Editing a minibinder against a methyltransferase DNA binding domain protein

The target is a bacterial methylated-DNA-[protein]-cysteine S-methyltransferase DNA binding domain-containing protein.

Target sequence: MDDFYSRIYALVAAIPPGKVATYGQIAELAGKPRGARAVGWAMHSTPRALHLPCHRVVNRSGTLAPTGVFDAPEVQRAMLEAEGVGFLPDGRIDLARHLWERGPAQQEGPGAPAVES

Starting minibinder: NYMSEAERPLLFMYIERSLEHYKEEYNLSDEELRRFREMVYERLPSIEERLRELGREAEEMGISEEEQFRRDLRAASEFLRETLREFLRRYFQ

Computed backbone of the complex, before any changes:
Amino acid sequence: MDDFYSRIYALVAAIPPGKVATYGQIAELAGKPRGARAVGWAMHSTPRALHLPCHRVVNRSGTLAPTGVFDAPEVQRAMLEAEGVGFLPDGRIDLARHLWERGPAQQEGPGAPAVES
Amino acid sequence: NYMSEAERPLLFMYIERSLEHYKEEYNLSDEELRRFREMVYERLPSIEERLRELGREAEEMGISEEEQFRRDLRAASEFLRETLREFLRRYFQ
């Protein structure tokens, strides 16, 4: 298996319940920042035997994965809700609360300690 | 060069995973699945061309990688559903 795809699968396996990651976030962490399309395909092509939590990978707008042959957005939503993931009134995932923090570090407001560069 | 060499194997994996799904959902025999698979792969050039067209459009329109994936998946799933409908029409009356 390609080293890039192995890194994708390892990253996805590490997403904790109650959190989500975006396709772009996974691609960046796996070493190909412009690889979000490949991550999307990987999430919808993963063999069932791997039991990966692909339902925790979502798009950057907080919308659920598109309907495919065997995937259903309503099932993804139910799985996320069972893990405590909140949804906004318009149906999007509450990314402000649930985005996985393995992405690039964010600078918080004044007073937060700076990370040494 | 859309549907890159790295992404083409994923299309095949998606197709095979979808065939497994349809086998279960429609209770297809091994022989019926084999015939359906043959029809899907006989038609593969058409979906590959469609995905290339979508890639060119996305580049021209500046569509994000994530939105491009959504369009690709929709096209691939529509291709498989249409092929299944034709298969069922031919081999189950």

Every structure and effect described here comes from computed predictions, not from measurement.

1. Problem: The starting design is the first template, the best design so far. Its L73, in helix 3, touches target H44 and P66. What does L73F do? Solution: The candidate ranks higher and becomes the template. F73 keeps both partners and reaches target G68, so the larger ring probably fills this site better. Binder D72 meanwhile loses its salt bridge to target R37.

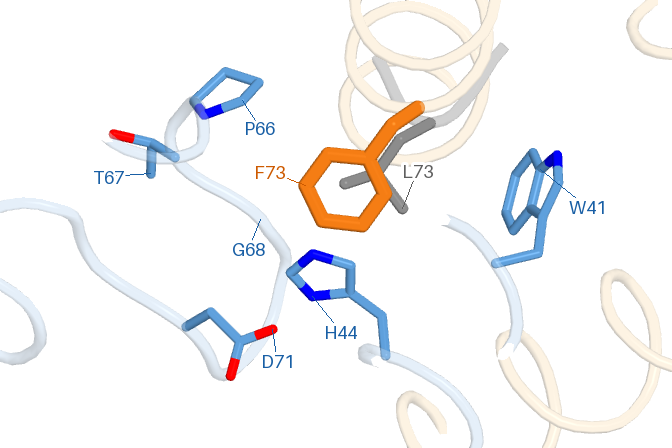
L73F beside target H44, P66 and G68, with the old side chain gray, the new one orange and target residues blue. Here and below, any dashes link polar atoms that lie close in one sampled model; some don't hold up in repeat predictions, and the text doesn't count them.

2. Problem: Binder E66, in helix 3, lies against target Y23 and R60 and hydrogen bonds to the backbones of G24 and R60. How does E66R fare? Solution: It ranks far lower. The binder cannot be placed reliably, plausibly because arginine cannot accept backbone hydrogen bonds as a carboxylate does.

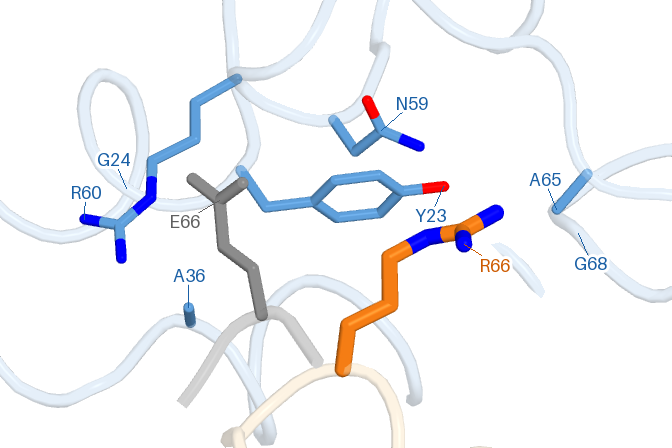
E66R with target Y23, G24, N59 and R60.

3. Problem: Binder E65, in helix 3, forms salt bridges with target R34 and R37. What follows from E65P? Solution: The predicted effect is strongly negative, and no dependable arrangement emerges. Proline removes the charge and can distort a helix; either could be responsible.

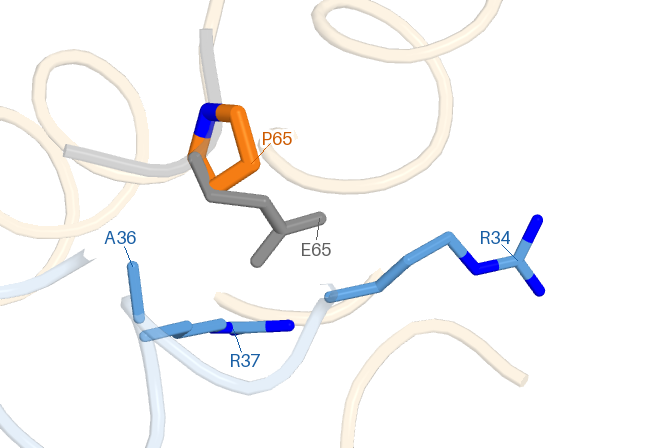
E65P near target R34, A36 and R37.

4. Problem: Binder D72, in helix 3, only grazes target R37 and W41. What happens with D72Y? Solution: The edit is predicted to destabilize the complex greatly. The binder's placement is uncertain, but a bulky, uncharged ring may fit poorly beside these two large side chains.

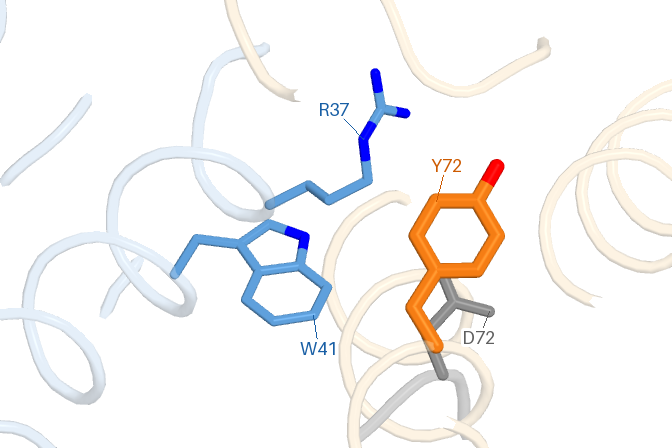
D72Y beside target R37 and W41.

5. Problem: Binder Y14, in helix 1, rests against target W41, H44 and F70 and hydrogen bonds to the V69 backbone. How does Y14I compare? Solution: It ranks far lower, without a trustworthy model of the complex. Isoleucine lacks the ring and hydroxyl that probably secure this aromatic patch.

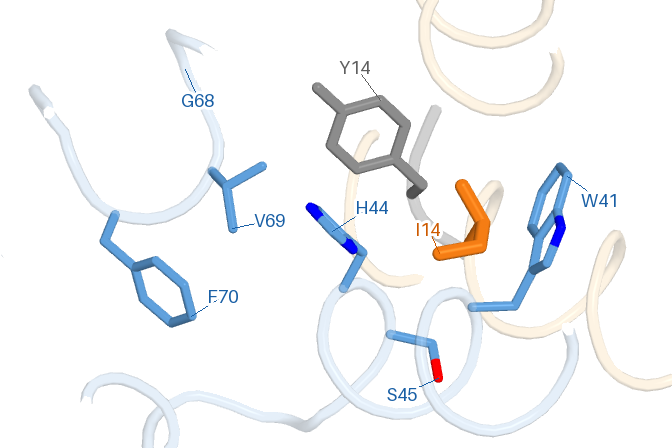
Y14I among target W41, H44, V69 and F70.

6. Problem: Binder E7, in helix 1, touches target A38 and forms a salt bridge with R37. What does E7K do? Solution: The predicted effect is strongly negative. The binding geometry is unresolved, though replacing attraction to R37 with repulsion is a likely cause.

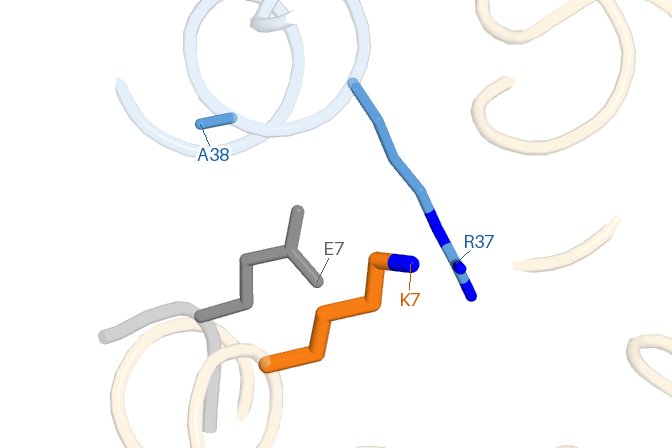
E7K next to target R37 and A38.

7. Problem: Binder D72 still sits at the edge of target R37 and W41. What comes of D72E? Solution: The edit is predicted to stabilize the complex and joins the template. E72 forms a salt bridge with R37 and a hydrogen bond with W41. One extra methylene apparently brings the same charge within reach, offering a pairing that tyrosine cannot.

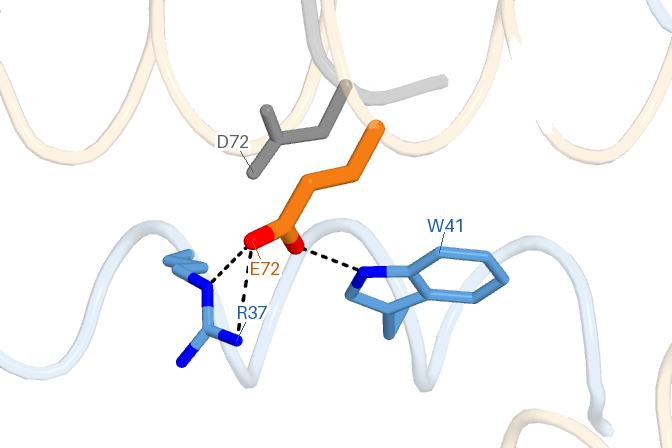
D72E with target R37 and W41.

8. Problem: Binder Y22, in helix 1, leans on target V69. Where does Y22H rank? Solution: It ranks lower. H22 still meets V69, but binder H21 no longer does. A smaller, more polar ring may cover the valine less well.

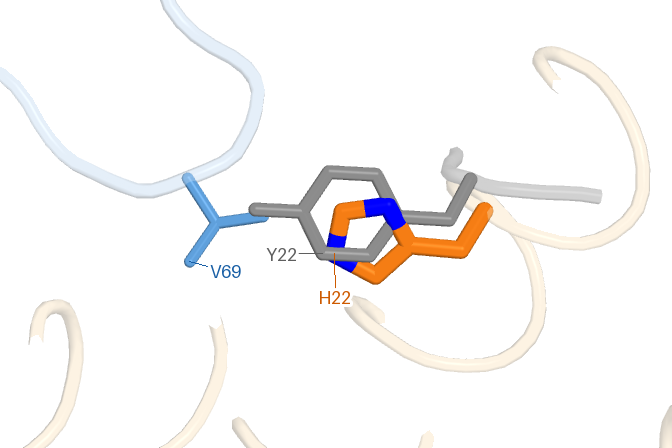
Y22H beside target V69.

9. Problem: Binder L10, in helix 1, nestles among target Y5, W41, A42 and S45. What does L10F change? Solution: The predicted effect is neutral, so the template keeps leucine. F10 has the same partners and the same backbone hydrogen bond to S45, suggesting that either hydrophobic side chain serves.

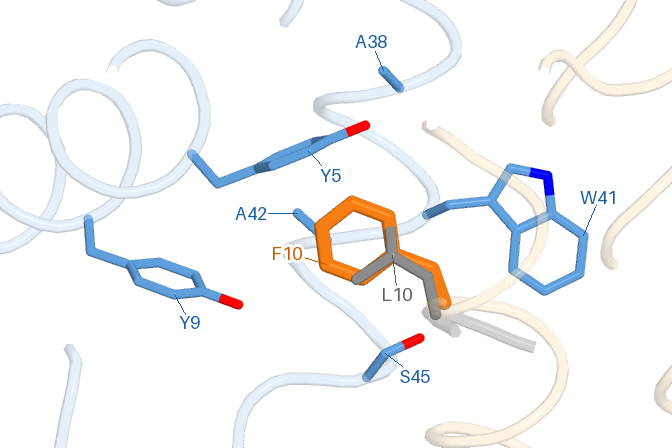
L10F among target Y5, W41, A42 and S45.

10. Problem: Binder A6, in a loop, brushes target D2 and Y5. How does A6G fare? Solution: It ranks about level and is not adopted. G6 makes no lasting target contact, and the lost methyl group probably contributes little.

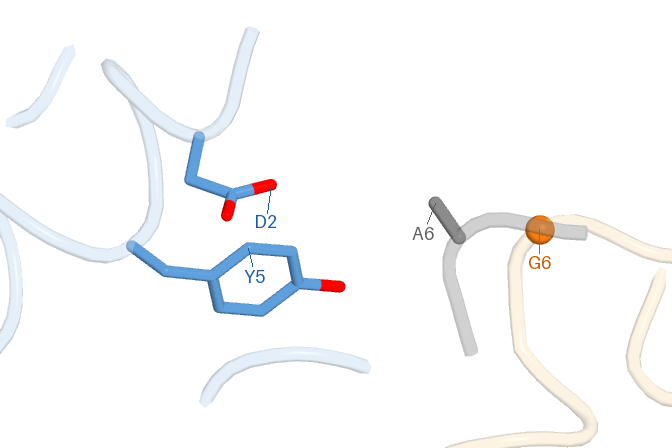
A6G near target D2 and Y5.

11. Problem: Binder L80, in helix 3, contacts target V69. What is the effect of L80F? Solution: It is predicted to destabilize the complex severely. F80 still touches V69, but binder Y14 loses its hydrogen bond there, and binder L11 and E66 part from target W41 and Y23, respectively. The added bulk may shift the binder out of position.

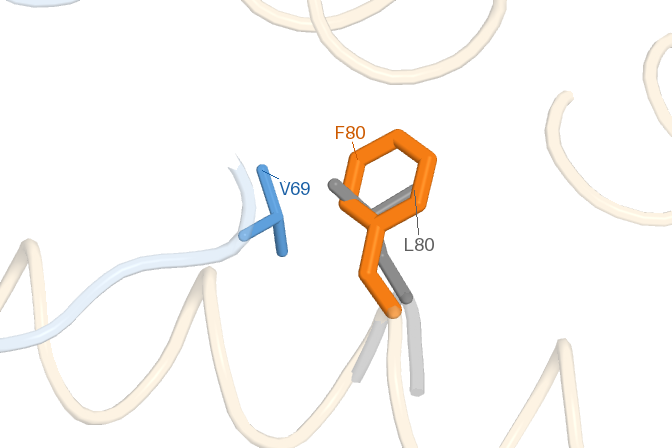
L80F next to target V69.

12. Problem: Binder H21, in helix 1, lies against target V69 and F70. What happens with H21I? Solution: The predicted effect is negative. I21 keeps both partners, yet binder Y14 and R17 lose F70, and R17 gains contacts with target M43 and H44. The branched side chain may disturb how its neighbours meet the target loop.

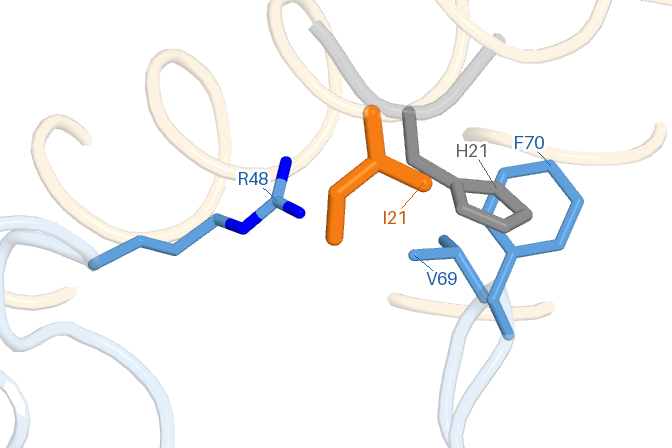
H21I with target R48, V69 and F70.

13. Problem: Binder R17, in helix 1, hydrogen bonds to the target T46 backbone and touches F70 and the similarly charged R48. What does R17E do? Solution: The candidate ranks far lower. E17 touches target P47 and F70, but loses the hydrogen bond and forms no salt bridge with R48. Arginine's reach and hydrogen bond donors seem to outweigh any repulsion.

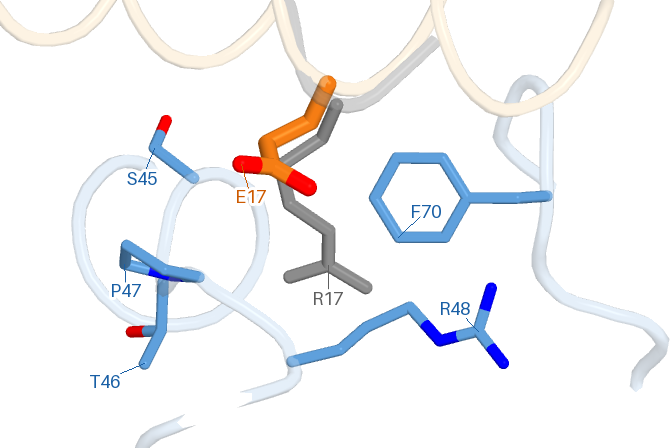
R17E near target T46, P47, R48 and F70.

14. Problem: Binder R70, in helix 3, rests on target P66. How does R70E fare? Solution: The predicted effect is positive, and the template takes the edit. E70 retains P66 and adds a hydrogen bond to target N59. That bond, between a carboxylate and an asparagine able to donate to it, probably explains the gain.

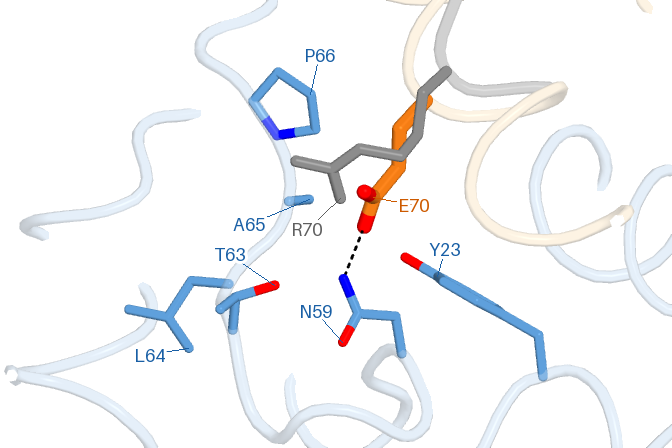
R70E beside target N59, L64 and P66.

15. Problem: Binder S18, in helix 1, sits against target V69. What follows from S18M? Solution: The edit is predicted to destabilize the complex greatly. M18 meets target F70 instead, while binder Y14 loses both F70 and its hydrogen bond to V69, and binder H21 loses V69. The site seems too tight for a long side chain.

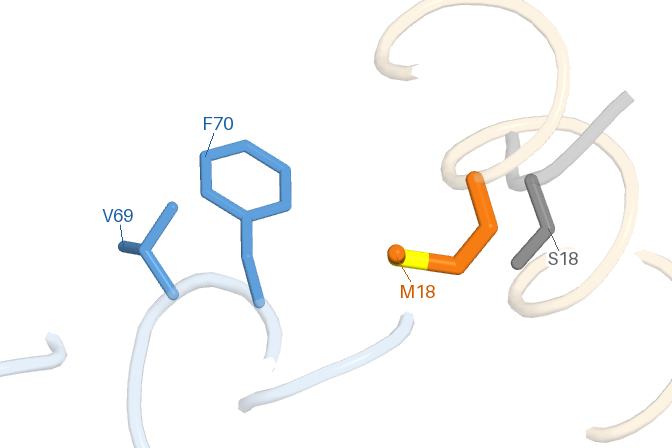
S18M with target V69 and F70.

16. Problem: Binder Y14 touches target W41, H44, V69 and F70 and bonds to the V69 backbone. Where does Y14L rank? Solution: It ranks far lower. L14 keeps only W41 and F70, with no hydrogen bond. As with isoleucine, hydrophobic character alone appears unable to replace tyrosine's reach and hydroxyl.

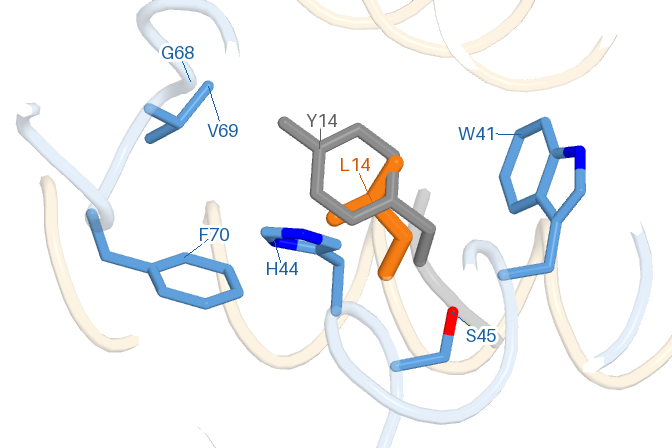
Y14L among target W41, H44, V69 and F70.

17. Problem: Binder F73, in helix 3, covers target H44, P66 and G68. What does F73E do? Solution: The predicted effect is strongly negative. E73 holds only H44, and binder Y14 loses its bond to target V69. A charge probably suits this site poorly compared with nonpolar leucine or phenylalanine.

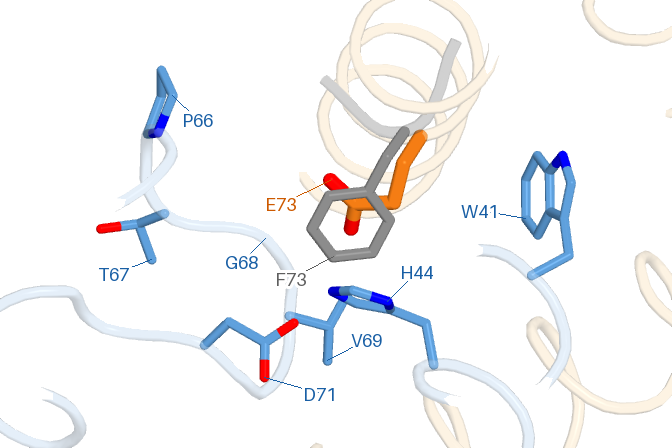
F73E beside target H44, P66 and G68.

18. Problem: Binder R74, in helix 3, touches target P66. How does R74K compare? Solution: The ranking is essentially unchanged, and arginine stays. K74 only skims P66, which suggests that this contact matters little.

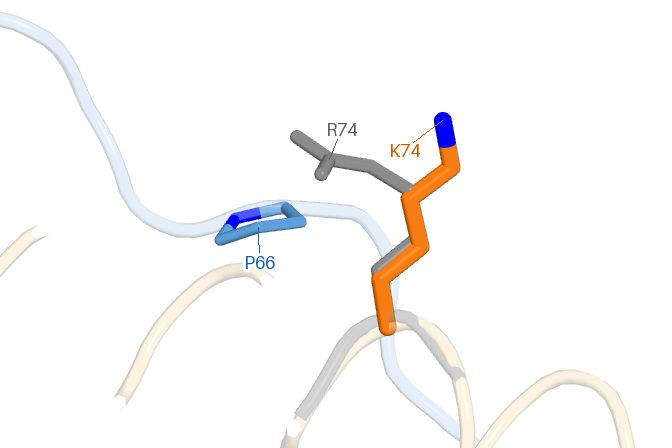
R74K near target P66.

19. Problem: Binder L11, in helix 1, leans against target W41. What comes of L11F? Solution: The candidate ranks higher and becomes the template. F11 keeps W41, and binder E7 gains contact with target R37 and W41, although binder E65 and E72 give up some contact with R37. An aromatic ring may match the broad tryptophan surface better, but the contacts do not settle the cause.

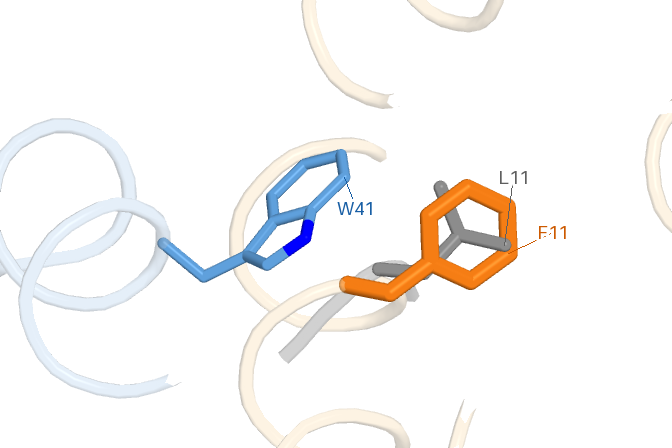
L11F next to target W41.

The best design carries L73F, D72E, R70E and L11F. It ranks far higher than the start, and its interface is predicted with confidence.

Final sequence: NYMSEAERPLFFMYIERSLEHYKEEYNLSDEELRRFREMVYERLPSIEERLRELGREAEEMGISEEEQFEREFRAASEFLRETLREFLRRYFQ

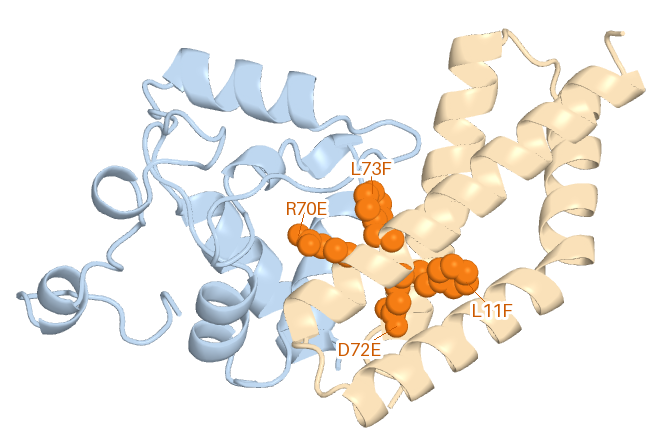
The whole final complex, with the target pale blue, the binder pale orange and the side chains changed from the start as orange spheres.

What does this target want from a binder? The predictions favor aromatic side chains around target W41, H44 and the loop from P66 to F70: phenylalanine at binder positions 11 and 73, and tyrosine at 14, which also bonds to the target V69 backbone. Binder F69 shares this surface but is untested, and position 10 accepts leucine or phenylalanine.

They also favor well-placed glutamates: binder E7 and E72 for target R37, binder E66 for the target G24 and R60 backbones, and binder E70 for target N59. At binder position 17, however, arginine is favored over glutamate despite the nearby target R48.

The predictions argue against positive charge at binder positions 7 and 66, proline at 65, tyrosine at 72, glutamate at 73 and aliphatic replacements at 14. Around target V69 they favor keeping binder S18, H21, Y22 and L80, and especially avoiding added bulk at 18 and 80.